A surface that mixes charged loops with small, uncharged side chains asks two things of a binder: it must place its own charges with care, and it must fit closely where there is little to grip. The site studied here, on a bacterial mannose-6-phosphate isomerase, posed both problems to an antibody Fv.

The target sequence was: MKEKMKKSNFNEDIVKLAQKNDYFRRVLLTTELSQLVVMSIQPGEDIGEETHDGIDQILSIVSGAGAAMIEGVTSPVKAGSVVVVPAGTRHNFVNTGKEPLKLYTVYAPPDHKDDTVHRTKADALTDPNEQHEE

The starting design was: VH: EVKLQESGPSLVKPSQTLSLTCSVTGDSIKKNDWSWIRQFPGNRLEYMGFVYNKGKAFYNPSLKSRISITRDTSKNQYYLDLNSVTTEDTAVYYCANSSLKYWGQGTTVTVSS VL: DIELTQSPATLSVTPGNSVSISCRASQSPQSEDEIALYFWYQQKSHESPRLLIKYEMYPVSGIPSRFSGSGSGTDFTLSINSVETEDLAVYFCQQDFNDLVTFGGGTKLEIK

The two are predicted to dock like this:
């Protein structure tokens, strides 16, 4: 029954989905060329410094405040901010505020295994599907 | 556990190049950005710069004409070269990751005739 | 040119009492398009610095709860509630702003 009904297009209120999400990472949709993910970053935590070879990332802040660190340049982010991270760019996103940093992000092409859920950052750090070499 | 260890000469003559090595164990240096910091007599700390993805580097502007930070991923090491040293470059030199959470033990370098 | 001024340069305290160490930055964000990040470090004798507080107010995992950070604008404070004898150290603030990493001059905490 449930697999039979997965043919419809994704059309959702992404602001509501991001705000309701309390997990560090939750993959919402994976297509051949893109992946939609919601994240919630706790105060004083970060996503982690990363470089995605061959993958662009677009990150949109829904609520909260923090900083983007892009190739050593630190700039603020807040509700309504969008940050485009081209493939090969060293980046991180930090919650410097007192409330959870709620966001959605698009990877092009996909970065995470479909249906990935990380309840906490610690879960993400220990997930064998997230280990990779440069 | 990531561990860092500085190595190199403890004495360098004025006008020479100071060359230090940081050996990293417990992880690949590809997974982080790597910094050099020095501490002068009297405790003052100075951030010198870092090396990151594909050997790109950022340098403290006060040092930019004299400093080079490089890495060798096959040896899991990164390096500091500081040219044209004077006695004012006498310090304890630390390697550390870019978030300054993991530090080496430090190595004392004296610049003297 | 960014400078961080720490005060006092030296503190003497009886164990069980509380202290505050101040850090003042010569430059801070001038618009909503800029942000500065602040950190605190402890350095015991013959050791490398140890990160205590990141992003102004967030203790690093494993740091005793008696350490806390606060601040606004150019003024930032490290507080140690109920100082213990093992807290004997030099404490440094650090700012990351305008692509520059700058350390304060340090505050020596002595135990009476």
């Amino acid at each position: 029954m449930k697999e039979k009904m997965k043919k419809s297009n994704f059309n959702e209120d992404i602001v509501k989905l991001a705000q309701k999400n309390d997990y560090f990472r939750r993959v919402l949709l994976t297509t051949e060329l893109s992946q939609l993910v919601v994240m919630s970053i706790q105060p004083g935590e970060d996503i982690g410094e990363e470089t995605h070879d061959g993958i662009d990332q677009i990150l949109s802040i829904v609520s909260g405040a923090g900083a983007a660190m892009i190739e050593g340049v630190t700039s603020p982010v807040k509700a309504g901010s969008v940050v485009v991270v081209p493939a090969g760019t060293r980046h991180n996103f930090v919650n410097t505020g007192k409330e959870p940093l709620k966001l959605y992000t698009v990877y092009a092409p996909p970065d995470h295994k479909d249906d990935t859920v990380h309840r906490t950052k610690a879960d993400a750090l220990t997930d064998p599907n997230e280990q990779h070499e440069e | 556990e990531v561990k860092l260890q500085e190595s190199g000469p403890s004495l360098v003559k004025p006008s020479q190049t100071l060359s230090l090595t940081c050996s990293v164990t417990g992880d690949s240096i590809k997974k982080n950005d790597w910094s050099w910091i020095r501490q002068f007599p009297g405790n003052r700390l100075e951030y010198m710069g870092f090396v990151y993805n594909k050997g790109k580097a950022f340098y403290n502007p006060s040092l930019k004409s004299r400093i080079s930070i490089t890495r060798d991923t096959s040896k899991n090491q990164y390096y500091l070269d500081l040219n044209s040293v004077t006695t004012e470059d006498t310090a304890v030199y630390y390697c550390a990751n870019s978030s300054l959470k993991y530090w080496g033990q430090g190595t004392t370098v004296t610049v003297s005739s | 040119d960014i400078e961080l001024t720490q005060s006092p340069a030296t503190l003497s305290v009886t164990p069980g009492n509380s202290v505050s160490i101040s850090c003042r930055a010569s430059q801070s964000p001038q618009s909503e398009d800029e942000i500065a990040l602040y950190f605190w470090y402890q350095q015991k004798s013959h050791e490398s610095p140890r990160l205590l507080i990141k992003y102004e107010m967030y203790p690093v995992s494993g740091i005793p709860s008696r350490f806390s950070g606060s601040g606004s604008g150019t003024d930032f404070t490290l507080s140690i509630n109920s100082v213990e004898t093992e807290d004997l150290a030099v404490y440094f603030c650090q700012q990351d702003f305008n692509d520059l990493v700058t350390f304060g001059g340090g505050t020596k905490l002595e135990i009476k």

Binder residues carry H: or L: for the heavy or light chain, and target residues have no prefix. Numbering is sequential along each chain and follows no antibody scheme. All structures and changes in binding were predicted by computation, and none was checked by measurement.

At the outset, the light chain lay against the strand from T74 to P76 and a patch around P43, G44, V94 and T96. The heavy chain faced the charged loop residues E49, E71 and R90. Each mutant was made from, and compared with, the best design so far, called the reference.

Carrying L:Y55→S, the binder was predicted to be severely impaired in binding relative to the starting design. This CDR-L2 tyrosine had rested on G44, V94 and T96, and with serine no reliable binding pose emerged. Serine kept a hydroxyl but lacked the ring, which had probably supplied the reach and surface to cover the patch.

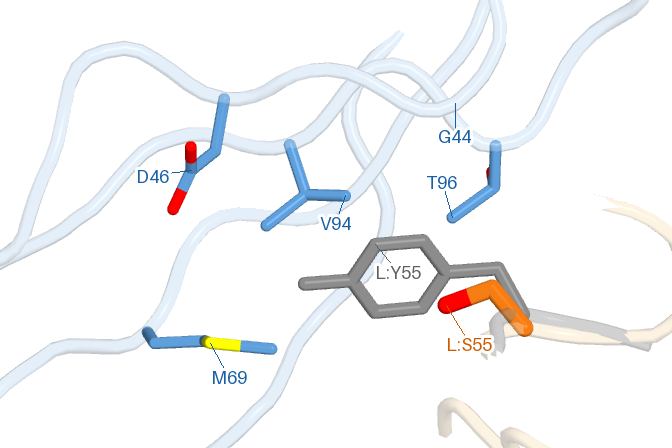
L:Y55→S laid onto the reference pose near G44, V94 and T96, with the old side chain gray, the new one orange and target residues blue. These views use one predicted model apiece and draw its polar contacts as dashes; the text follows the consensus of the predictions, so the two can differ.

H:S98→R, in CDR-H3, rendered the binder more potent than the reference in predicted binding, and this mutant became the new reference. The local contacts did not explain why: serine's hydrogen bond to E49 disappeared, and arginine sat near the similarly charged R90. Elsewhere, H:K31 met Q131, L:E34 met V73, and L:D33 gained a backbone hydrogen bond to S75. These gains may have outweighed the loss of the salt bridges from H:D33 to R90 and L:E32 to K78, and of the contact between L:I35 and S75.

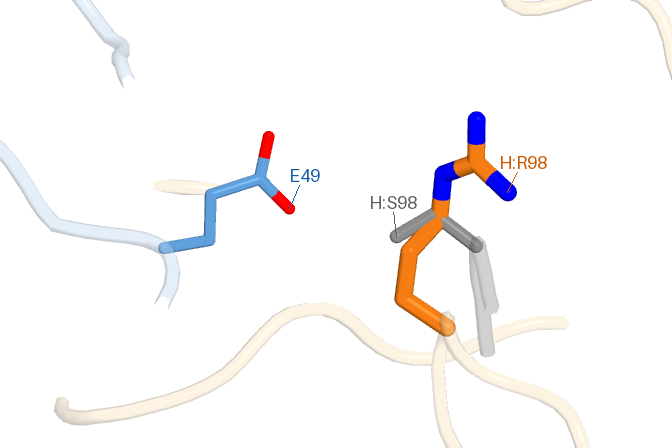
H:S98→R beside E49.

Within CDR-H1, the H:K31→S mutation did not appreciably alter the computed affinity, and it was not retained. Lysine had lain against Q131, whereas serine only grazed H132. This contact near the target's C-terminus seemed to contribute little.

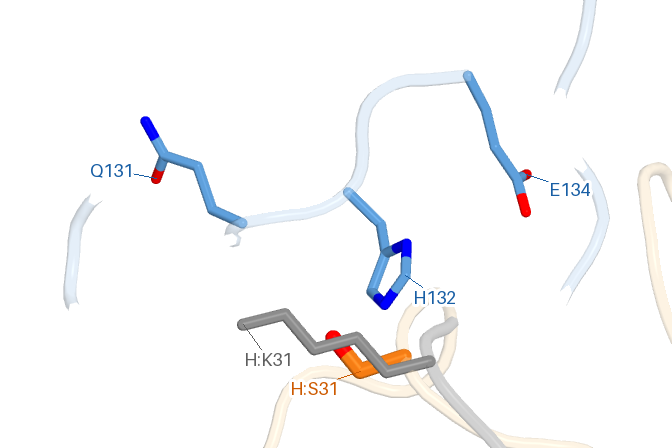
H:K31→S with Q131, H132 and E134.

With L:Y58→I, the modelled binder held the target far less firmly. The CDR-L2 tyrosine had covered P43, G44 and T96 and hydrogen-bonded to the backbone of T96 and G97. The mutant could not be placed with confidence. Because ring and hydroxyl vanished together, this result alone could not tell which mattered.

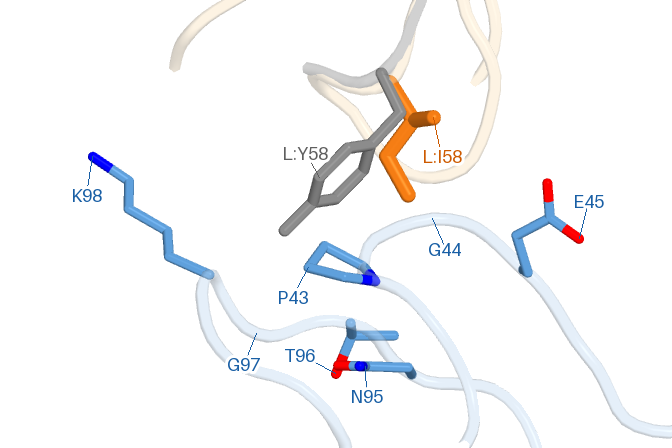
L:Y58→I laid onto the reference pose near P43, G44, T96 and G97.

Set against the reference, H:Y52→D was predicted to bind more weakly. In CDR-H2, tyrosine had leaned on R90, which aspartate scarcely reached, and H:K31 also lost Q131. A carboxylate might seem a natural partner for arginine, but the broad ring apparently served better than a charge on so short a side chain.

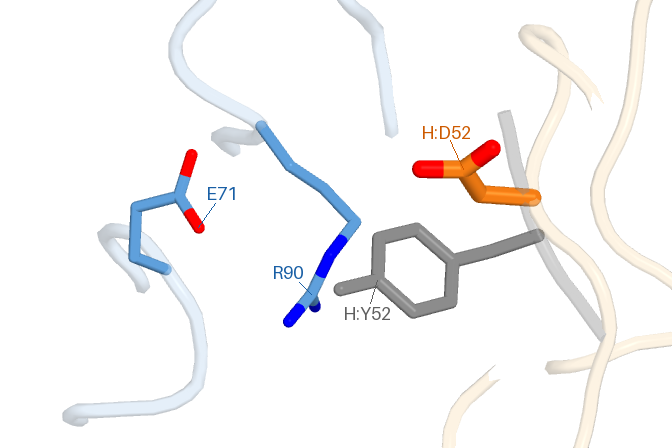
H:Y52→D with E71 and R90.

What L:L37→V did was lower the predicted affinity. This CDR-L1 residue exchanged its contact with T74 for one with M69. Meanwhile L:Y55 lost G44, although L:N98 gained a main-chain hydrogen bond with G72. The shorter, β-branched valine probably seated the light chain less well, despite being hydrophobic like leucine.

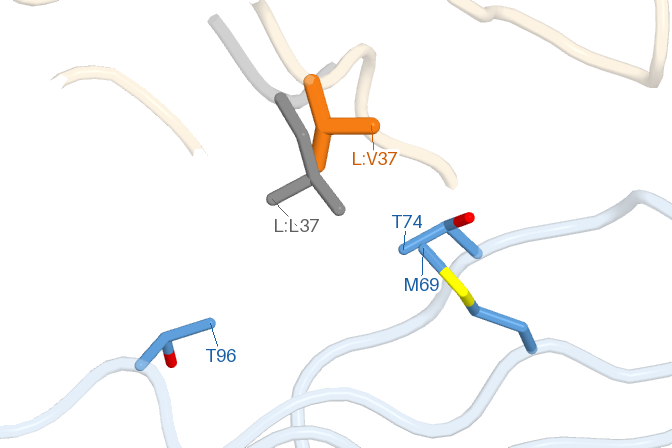
L:L37→V among M69, T74 and T96.

Carrying L:L37→R, the binder was greatly impaired in computed binding relative to the reference. Leucine had fitted against T74, whereas arginine left the complex without a dependable pose. A long, charged side chain was probably hard to accommodate against this uncharged part of the strand.

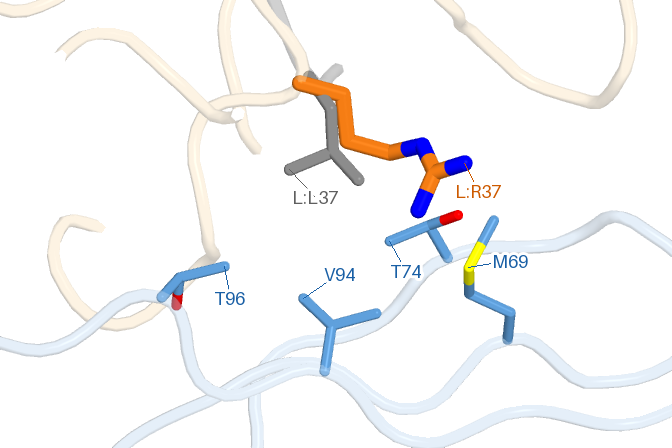
L:L37→R laid onto the reference pose near M69, T74, V94 and T96.

L:Y58→F was predicted to make the binder more potent, and it joined H:S98→R in the reference. Phenylalanine still covered P43, G44 and T96 but gave up the hydrogen bonds to the target backbone. L:I35 regained S75, while H:K31 left Q131. Read alongside the isoleucine mutant, this suggested that the ring was the valuable part. A hydroxyl must shed water to enter an interface, and its bonds here may not have repaid that cost.

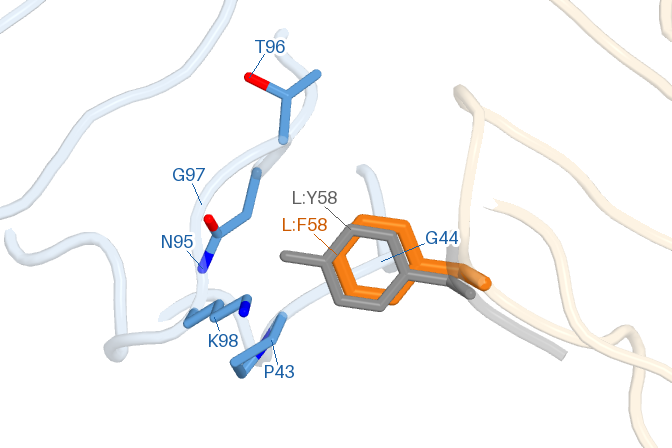
L:Y58→F with P43, G44, T96 and G97.

Within CDR-L1, the L:I35→V mutation decreased the expected affinity. Valine preserved the main-chain hydrogen bond with T74 and the packing against T74 and P76, but it no longer touched S75. Isoleucine's extra carbon seemed to improve the fit along the strand.

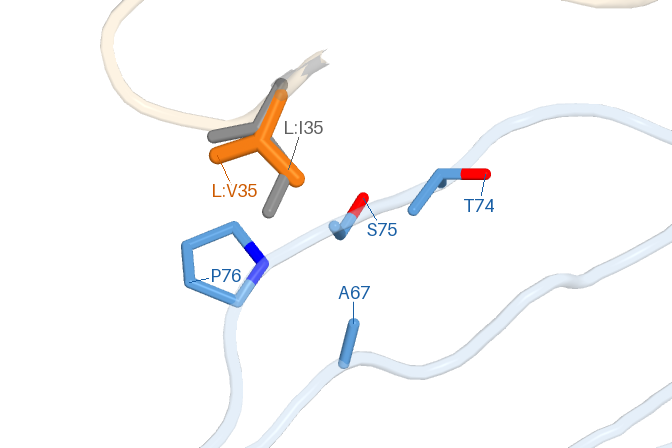
L:I35→V beside A67, T74, S75 and P76.

With L:I35→E, the binder was predicted to hold the target less firmly than the reference did. Glutamate kept the same contacts as valine and likewise missed S75. Length evidently could not replace isoleucine's nonpolar shape, and partly burying a carboxylate may have added a penalty.

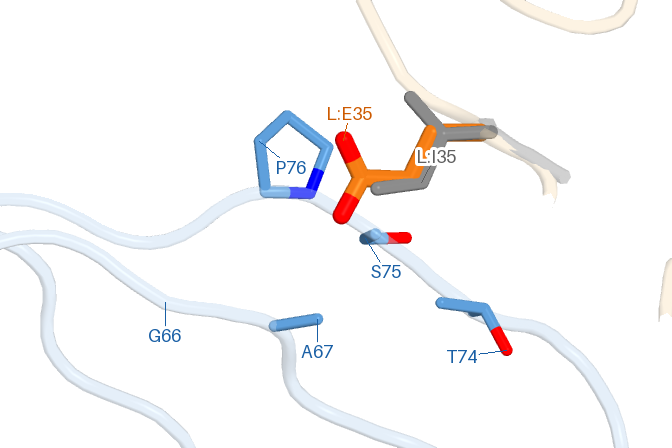
L:I35→E beside A67, T74, S75 and P76.

Against the reference, L:L37→F came out far weaker in predicted binding. Where leucine had met T74, phenylalanine yielded no trustworthy arrangement of the complex. Since valine and arginine had also fared worse, the position appeared to select for leucine's size and shape, and hydrophobicity alone was not enough.

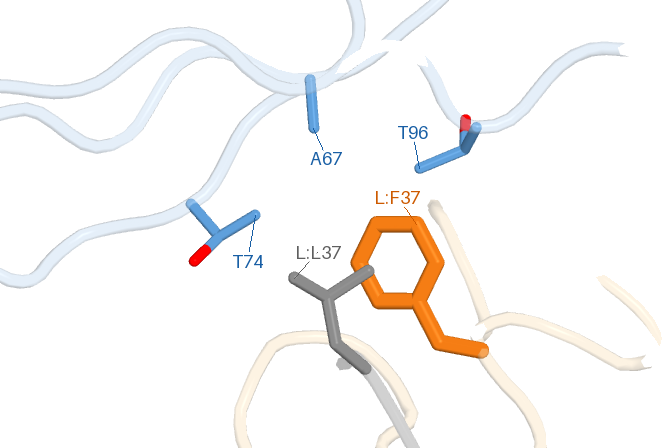
L:L37→F with A67, T74 and T96.

The effect of L:Y55→K was to lower the computed affinity sharply. Tyrosine lay over G44 and V94 in the reference, and the lysine mutant found no convincing pose. Lysine offered more reach than serine, but neither had a flat aromatic face, which was plausibly what this patch required.

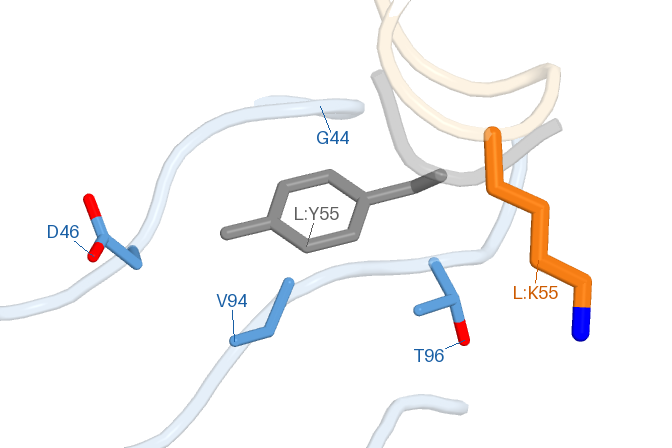
L:Y55→K laid onto the reference pose near G44, D46, V94 and T96.

Carrying L:F58→L, the binder was heavily impaired in modelled binding. Phenylalanine had spanned P43, G44 and T96, whereas leucine, like isoleucine before it, left the pose uncertain. The result strengthened the inference that an aromatic ring was needed, in keeping with the way such rings lie against proline and the exposed backbone of glycine.

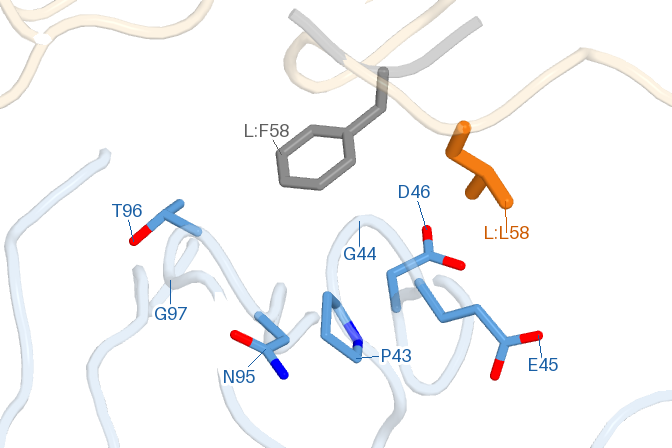
L:F58→L with P43, G44 and T96.

H:D33→T rendered the binder more potent by prediction and was carried into the reference. In CDR-H1, aspartate had sat close to the negative charge of E49, having already lost its salt bridge to R90. Threonine formed a hydrogen bond with E49, probably turning a repulsion into an attraction. H:N53 also gained a hydrogen bond to D53, and H:K56 one to the backbone of G88. The improvement came even though H:K30 left E134 and L:I35 left S75 and P76, so those contacts were apparently not indispensable.

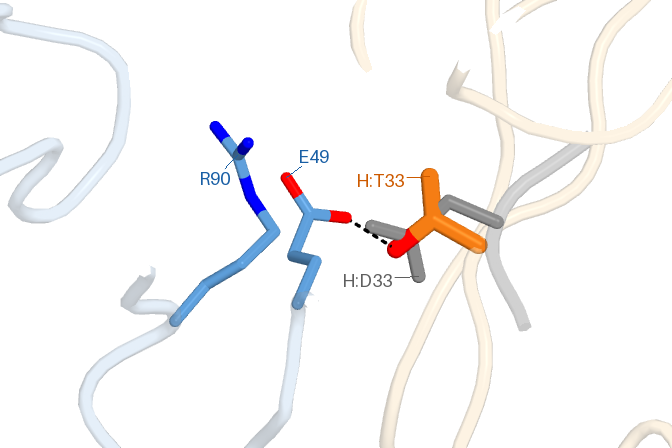
H:D33→T with E49 and R90.

Within CDR-L3, the L:D99→N mutation decreased the predicted affinity and was set aside. Aspartate had touched G72 and formed a salt bridge with R90. The neutral asparagine instead met V73 and T74, hydrogen-bonding to the T74 backbone. Contacts appeared between H:N32 and R90, H:Y52 and E71, and L:I35 and S75, but H:T33 lost its bond to E49, H:F50 left R90 and H:N53 left T51. The salt bridge may therefore have helped to position the heavy chain as well.

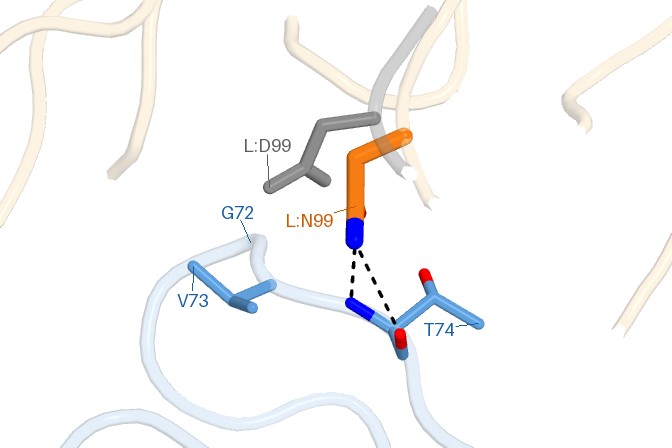
L:D99→N near G72, V73 and T74, with the reference laid onto the mutant's pose.

The best design overall was H:D33→T + H:S98→R + L:Y58→F. It was predicted to bind far better than the starting design, although its interface was modelled with only moderate confidence.

Its sequence was: VH: EVKLQESGPSLVKPSQTLSLTCSVTGDSIKKNTWSWIRQFPGNRLEYMGFVYNKGKAFYNPSLKSRISITRDTSKNQYYLDLNSVTTEDTAVYYCANRSLKYWGQGTTVTVSS VL: DIELTQSPATLSVTPGNSVSISCRASQSPQSEDEIALYFWYQQKSHESPRLLIKYEMFPVSGIPSRFSGSGSGTDFTLSINSVETEDLAVYFCQQDFNDLVTFGGGTKLEIK

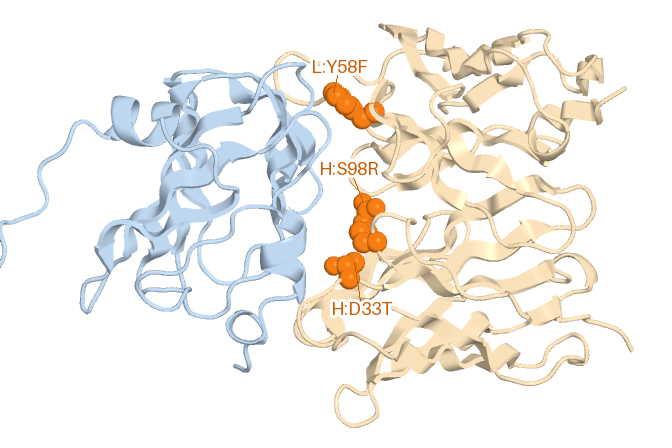
The whole final complex, with the target pale blue, the binder pale orange and the side chains that differ from the start as orange spheres.

On the uncharged side of this site, the predictions favored close shape matching by the light chain. That meant aromatic rings at L:55, over G44 and V94, and at L:58, over P43, G44 and T96, where phenylalanine surpassed tyrosine. Along the strand bearing T74, they preferred leucine at L:37 and isoleucine at L:35. The largest predicted losses came from removing either ring or placing arginine or phenylalanine at L:37. Shortening either aliphatic residue, or putting glutamate at L:35, was also unfavorable.

On the charged side, the predictions favored a neutral hydrogen-bonding threonine at H:33 opposite E49, with tyrosine at H:52 and aspartate at L:99 to engage R90. Arginine was preferred to serine at H:98, for reasons its own contacts left unclear, while H:31 accepted either lysine or serine. They weighed against leaving an acid beside E49, and against depriving R90 of either the tyrosine ring or its salt bridge.